# Fitting a nanobody to a fungal monooxygenase

The target is AA11 family lytic polysaccharide monooxygenase A from Aspergillus fumigatus, and the starting design is a nanobody of 119 residues. All structures and outcomes here are computed predictions, and none is a laboratory measurement.

Target sequence: HMEMSWPYPLRSRFDPQVPEEDIDYSMTSPLNSDGSNFPCKGYQTNTPWRATAQYTAGQTYNMTITGSATHGGGSCQLSLSYDNGKTFKVIQSMEGGCPLVSKYNFKIPGDVANGQALFAWTWYNLIGNRELYMNCADVVISGGTGTPSSFESAYPDLFVANVGNGCSTVEGRETVFANPGDQVIYGGTVTPSSPAFPICH

Starting nanobody: EVQLLESGGGEVQPGGSLRLSCAASGFTFSDDGMSWYRQAPGKQREWVSVIHIGGFTNYAESVKGRFTISRDNAKNTLYLQMSSLRAEDTAVYYCAKVNIIDGRRSNYWGQGTLVTVKP

A model of the two together, with the target as the first chain:
């Protein structure tokens, strides 16, 4: 069980401004296997917008992952949504070994849109039940050259599995995304030559 | 060990100014958000302001426009610039950062510095 601890997810115990009664103390838990709380545990729909991170396009930032069990690692993606979670587009993939490392650097692409966005971390665990972990943070982006439409056209869709959508990962086999985008970190047993797995339609 | 040490409190007239400092050690200062809280006599401790890792700031409504939070990561120091001070600003001011105890949000606290606004 792991959670994104920075940028602060919606309802995060790490965010000093979240009222105590609104904190999700189960943030390290995966999404429901039936997809009932996909995306973002549903919190993008019932949490007032408030960004705690500001990103300038083209710049490099870090994110952190904290919790009790890394389940031997797995694969993660970082993604952005400009429509409050209706669509997510990938800006970075960590194929294998995620989250055996608790801090990742990432670059905000120069051609993203500006304004309010969700920043999402997703994780497919290597060992254990077939699960999708997902936390989303409100962020503000500036200095981008794109629009929501041009960003959404240029970047791949978030990989979605293990949420009752007819796509499942396999225990003991690291997920290799068919459409990982241009920014990829390899870990575990995954190399640039590793074939995509699983393949979902 | 995490240590937070506030300074800069004192007596000031209404409408006056003070600058509070918080010296931090025992953690990577630039990797954490930092907050100011205050506790007036006979009242509960209340949140005043926050500065997040990326420099984003926020304020309690009662201090907006009068207080400015800032940080110097090279000196591991948090600041609170207070201006247009009022009698209701009299309190012990605490520097804080989030701590997680048994999975629950809490804070590391400093010892506090007293600010008194007198007629």

Residues are numbered sequentially along each chain, not by an antibody scheme.

The nanobody sits on the target mainly through its second and third binding loops, CDR2 and CDR3. In CDR2, His52 lies against target Tyr8, Pro16 and Thr52 and hydrogen-bonds to target Gln17. Binder Ile53 meets target Trp6, and binder Phe56 covers target Ala51 through Gln54. CDR3 follows the target from Arg13 to Tyr25, with binder Arg104 and Arg105 forming salt bridges to target Glu20.

## Trial 1: Position 56

Binding after changing phenylalanine 56 to leucine is predicted to be stronger. This CDR2 residue still covers target Ala51, Thr52, Ala53 and Gln54, though it no longer reaches Val140. A smaller, flexible hydrophobic side chain may fit this stretch more easily than a flat ring. Leu56 enters the template, the best design so far and the base for further edits.

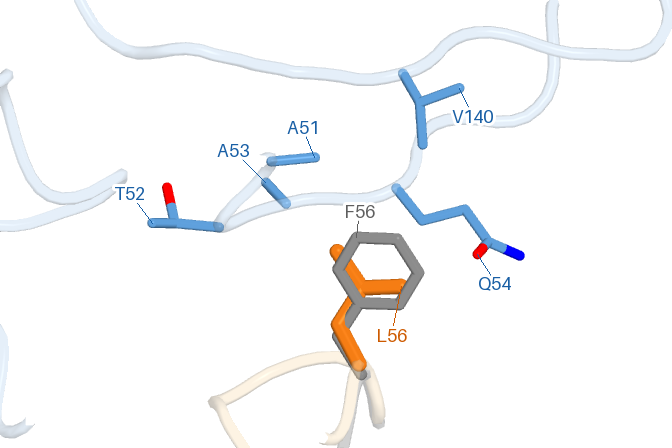
Phenylalanine 56 (gray, old) to leucine (orange, new), with target Ala51 through Gln54 and Val140 in blue. Only one of the repeated predictions is pictured each time, with dashes for its possible hydrogen bonds; the text counts only contacts that most of the models share.

## Trial 2: Position 52

Histidine 52 to phenylalanine is predicted to be strongly unfavorable against this target. The histidine touches target Tyr8, Pro16 and Gln17 and hydrogen-bonds to Gln17, a bond phenylalanine cannot make. That loss may matter in this template, but the edited nanobody cannot be placed reliably, so its contacts are unknown. His52 stays.

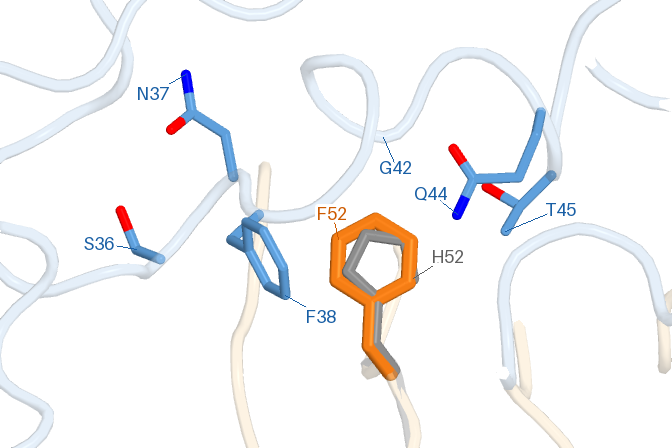
Histidine 52 to phenylalanine, with the old binder overlaid on the new pose near target Ser36, Phe38 and Gln44.

## Trial 3: Position 98

Valine 98 to isoleucine is evaluated for its effect on binding, and the computed call is neutral. Either side chain at this CDR3 position rests on target Pro16, so the extra carbon finds no new partner. Other binder residues gain some packing, while Arg105 loses its hydrogen bond to the target's Pro16 backbone. The template keeps valine.

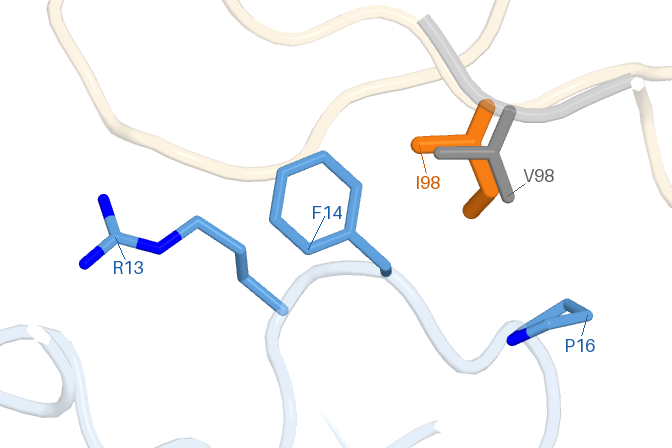
Valine 98 to isoleucine beside target Arg13, Phe14 and Pro16.

## Trial 4: Position 52

Predicted binding after changing histidine 52 to isoleucine is far weaker. Isoleucine has neither the ring that lies against target Tyr8 and Pro16 nor a polar atom for Gln17. Either loss could contribute, though no trustworthy pose emerges to check. The edit is dropped.

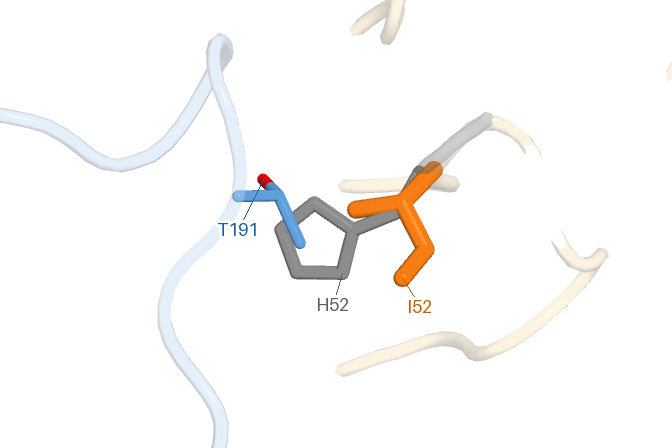
Histidine 52 to isoleucine, with the old binder overlaid on the new pose near target Thr191.

## Trial 5: Positions 52 and 104

Histidine 52 to alanine, together with arginine 104 to lysine, is strongly unfavorable in the prediction. Alanine removes the ring and its bond to target Gln17. Lysine keeps a positive charge where arginine meets target Glu20 and Tyr25. The nanobody's placement is again uncertain, and the two effects cannot be separated. Neither edit is kept.

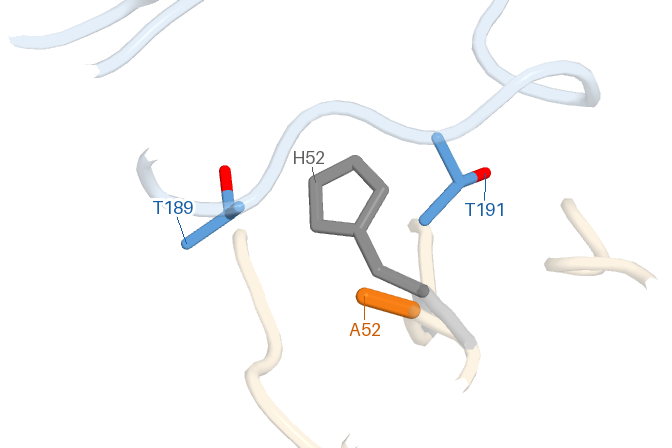
Histidine 52 to alanine, with the old binder overlaid on the new pose near target Thr189 and Thr191.

## Trial 6: Positions 33 and 53

Glycine 33 to alanine and isoleucine 53 to proline are evaluated together, and the predicted effect is favorable. In CDR1, glycine only grazes target Tyr8, whereas alanine nestles against Tyr8 and Pro16 and hydrogen-bonds to Tyr8 through its own backbone. Proline keeps isoleucine's contact with target Trp6 and may stiffen CDR2. Binder His52 loses touch with target Pro16. Either edit could account for the gain, and both join the template.

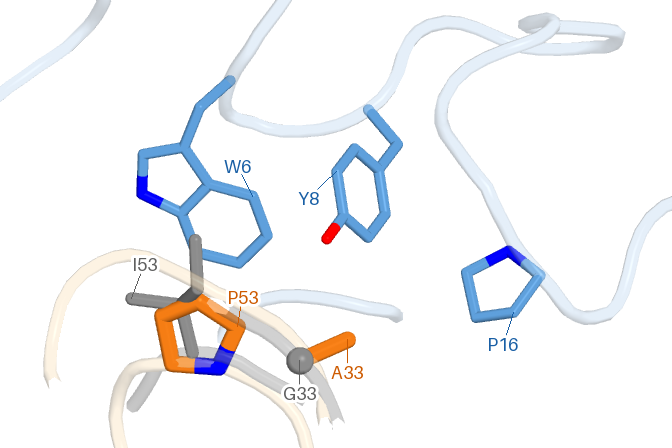
Glycine 33 to alanine and isoleucine 53 to proline, with target Trp6, Tyr8 and Pro16.

## Trial 7: Position 104

Binding after changing arginine 104 to histidine is predicted to be about the same. Histidine still leans on target Tyr25 but gives up the salt bridge to Glu20. That bridge seems dispensable, perhaps because binder Arg105 pairs with the same glutamate. Arg104 remains.

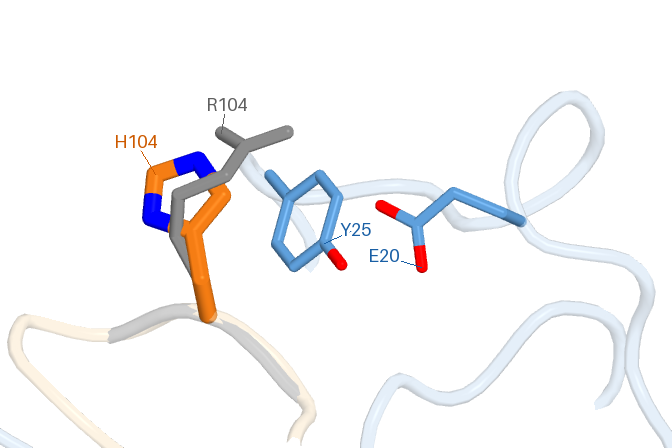
Arginine 104 to histidine beside target Glu20 and Tyr25.

## Trial 8: Position 107

Asparagine 107 to arginine comes out slightly favorable in the prediction. The CDR3 asparagine has no consistent partner on the target, while the longer arginine reaches the backbone of target Pro16 with a hydrogen bond. Binder Ala33 loses its bond to target Tyr8, and binder Asn58 slips off target Gln17, which may limit the gain. Arg107 is carried forward.

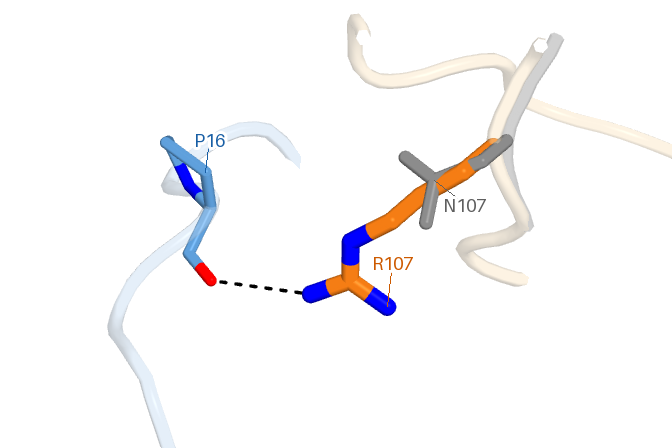
Asparagine 107 to arginine beside target Pro16.

## Trial 9: Position 56

For leucine 56 to arginine, the computed call on binding is neutral. Arginine retains most of leucine's packing and adds hydrogen bonds to target Gln54 and the Ala51 backbone. Some packing against target Tyr8, Phe14 and Gln17 disappears elsewhere, plausibly offsetting those bonds. Leu56 stays.

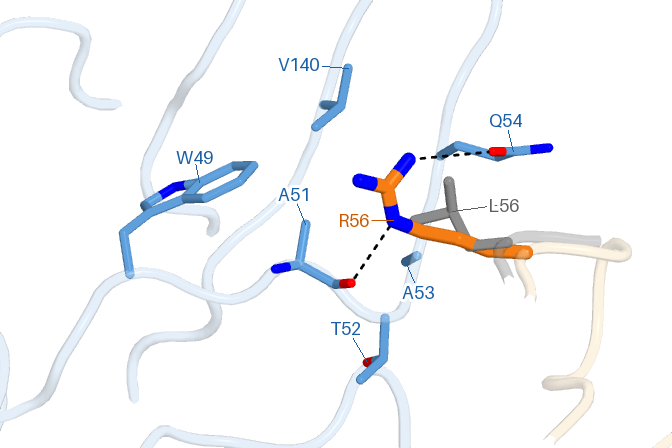
Leucine 56 to arginine, with target Trp49, Ala51 through Gln54 and Val140.

## Trial 10: Position 105

Binding after changing arginine 105 to glutamine is predicted to be weaker. Arginine hydrogen-bonds to the target backbone at Asp15, Pro16 and Val18 and pairs with Glu20. Glutamine bonds to the target backbone at Arg13 and Asp15 and keeps the Ile23 and Tyr25 contacts, but has no charge. This site seems to suit arginine's broad, positive head, which can serve several oxygen atoms at once. Arg105 is retained.

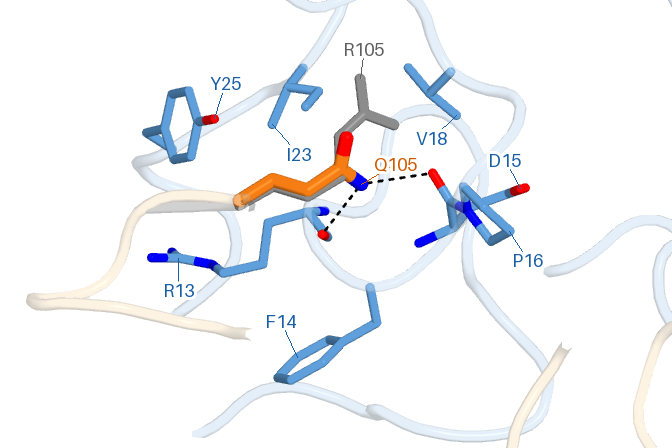
Arginine 105 to glutamine among target Arg13, Asp15, Pro16, Val18, Ile23 and Tyr25.

## Trial 11: Positions 33 and 104

Alanine 33 to glycine, paired with arginine 104 to lysine, has essentially no predicted effect. Glycine gives up alanine's packing against target Tyr8 and Pro16, but binder His52 gains contact with Tyr8, possibly compensating. Lysine rests on target Tyr25 as arginine does. Unless the edits cancel, neither matters much here. The template is unchanged.

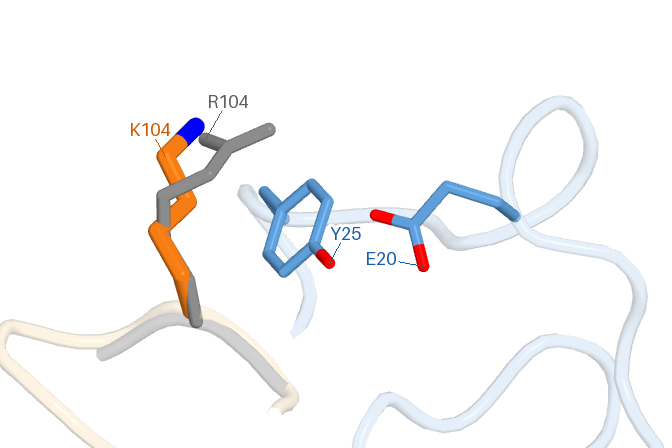
Arginine 104 to lysine beside target Glu20 and Tyr25.

## Trial 12: Position 58

Asparagine 58 to leucine is evaluated next, and the prediction is neutral. Both side chains only brush target Gln17 and Arg50 from the edge of CDR2, so leucine probably buries little extra surface. Contacts shift elsewhere with no net benefit, and Asn58 stays.

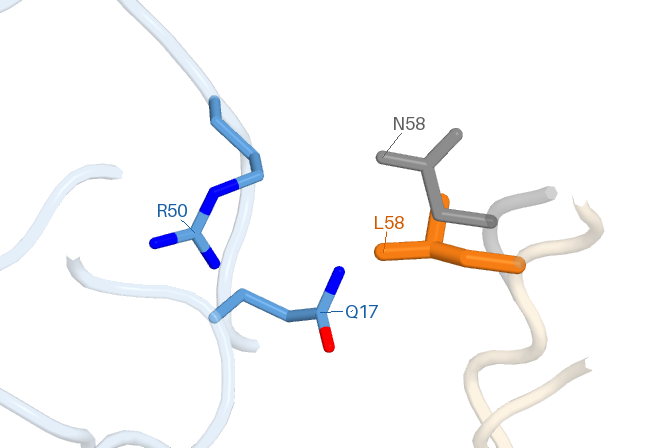
Asparagine 58 to leucine near target Gln17 and Arg50.

## Trial 13: Position 53

Predicted binding after changing proline 53 to isoleucine is weaker. Both residues touch target Trp6, and the mixed gains and losses nearby do not clearly explain the drop. This reversal isolates proline's value in the current template, which may come from its ring holding CDR2 in a suitable shape. Pro53 is kept.

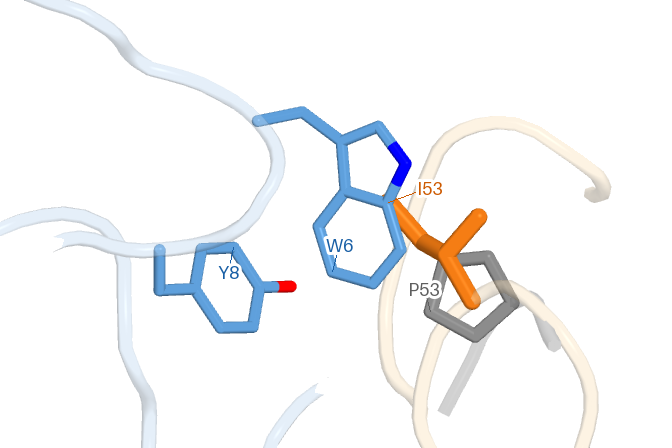
Proline 53 to isoleucine beside target Trp6 and Tyr8.

## Trial 14: Position 33

Alanine 33 to glutamine is predicted to be strongly unfavorable. Glutamine keeps the packing against target Tyr8 and Pro16 and adds hydrogen bonds to Tyr8 and the Phe14 backbone, so its own contacts do not explain the result. However, binder Val98 loses target Phe14, and binder His52 trades target Thr52 for Trp6 and Tyr8. Since glycine and alanine both appear tolerated, crowding is a reasonable inference. Ala33 remains.

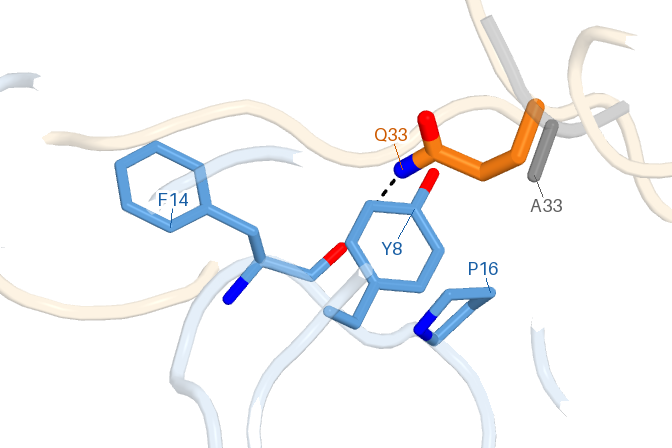
Alanine 33 to glutamine among target Tyr8, Phe14 and Pro16.

## Trial 15: Position 52

Histidine 52 to phenylalanine is evaluated on the current template, and the computed call is favorable. By now histidine rests only on target Thr52, with no hydrogen bond to Gln17. Phenylalanine spans target Tyr8, Pro16, Gln17 and Thr52, while binder Asn58 gains a hydrogen bond to Gln17. Phe52 joins the template.

The same edit fares badly in trial 2, before the binder has Ala33, Pro53 and Arg107. Some combination of these apparently changes the ring's surroundings so that packing matters more than histidine's polarity.

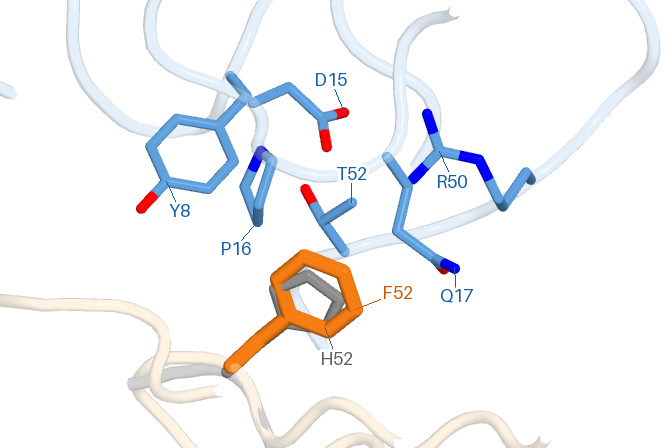
Histidine 52 to phenylalanine among target Tyr8, Pro16, Gln17 and Thr52.

## What this target wants

The best design comes from trial 15 and carries Ala33, Phe52, Pro53, Leu56 and Arg107. It is predicted to bind far better than the start, with a confidently modelled interface.

Final nanobody: EVQLLESGGGEVQPGGSLRLSCAASGFTFSDDAMSWYRQAPGKQREWVSVIFPGGLTNYAESVKGRFTISRDNAKNTLYLQMSSLRAEDTAVYYCAKVNIIDGRRSRYWGQGTLVTVKP

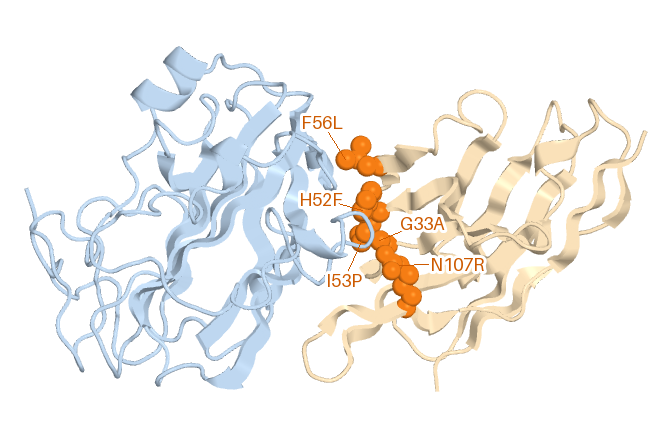
The final complex, with the target pale blue, the binder pale orange and side chains that differ from the start as orange spheres.

In CDR3, the predictions favor arginine at 105 to engage the target's loop backbone and Glu20, and, slightly, arginine at 107 to reach target Pro16. Binder Val98 and Ile100 supply hydrophobic packing around target Phe14. In CDR2, they favor proline at 53 against target Trp6, and leucine over phenylalanine at 56, where arginine does about as well as leucine. Binder positions 58, 98 and 104 tolerate the single edits tried.

Binder position 52 appears to need a ring matched to its surroundings: histidine while it bonds to target Gln17, and phenylalanine in the later template. The predictions argue against removing that ring, replacing Arg105 with glutamine, or putting a long side chain at binder position 33, where a small residue does better even though glutamine offers extra hydrogen bonds.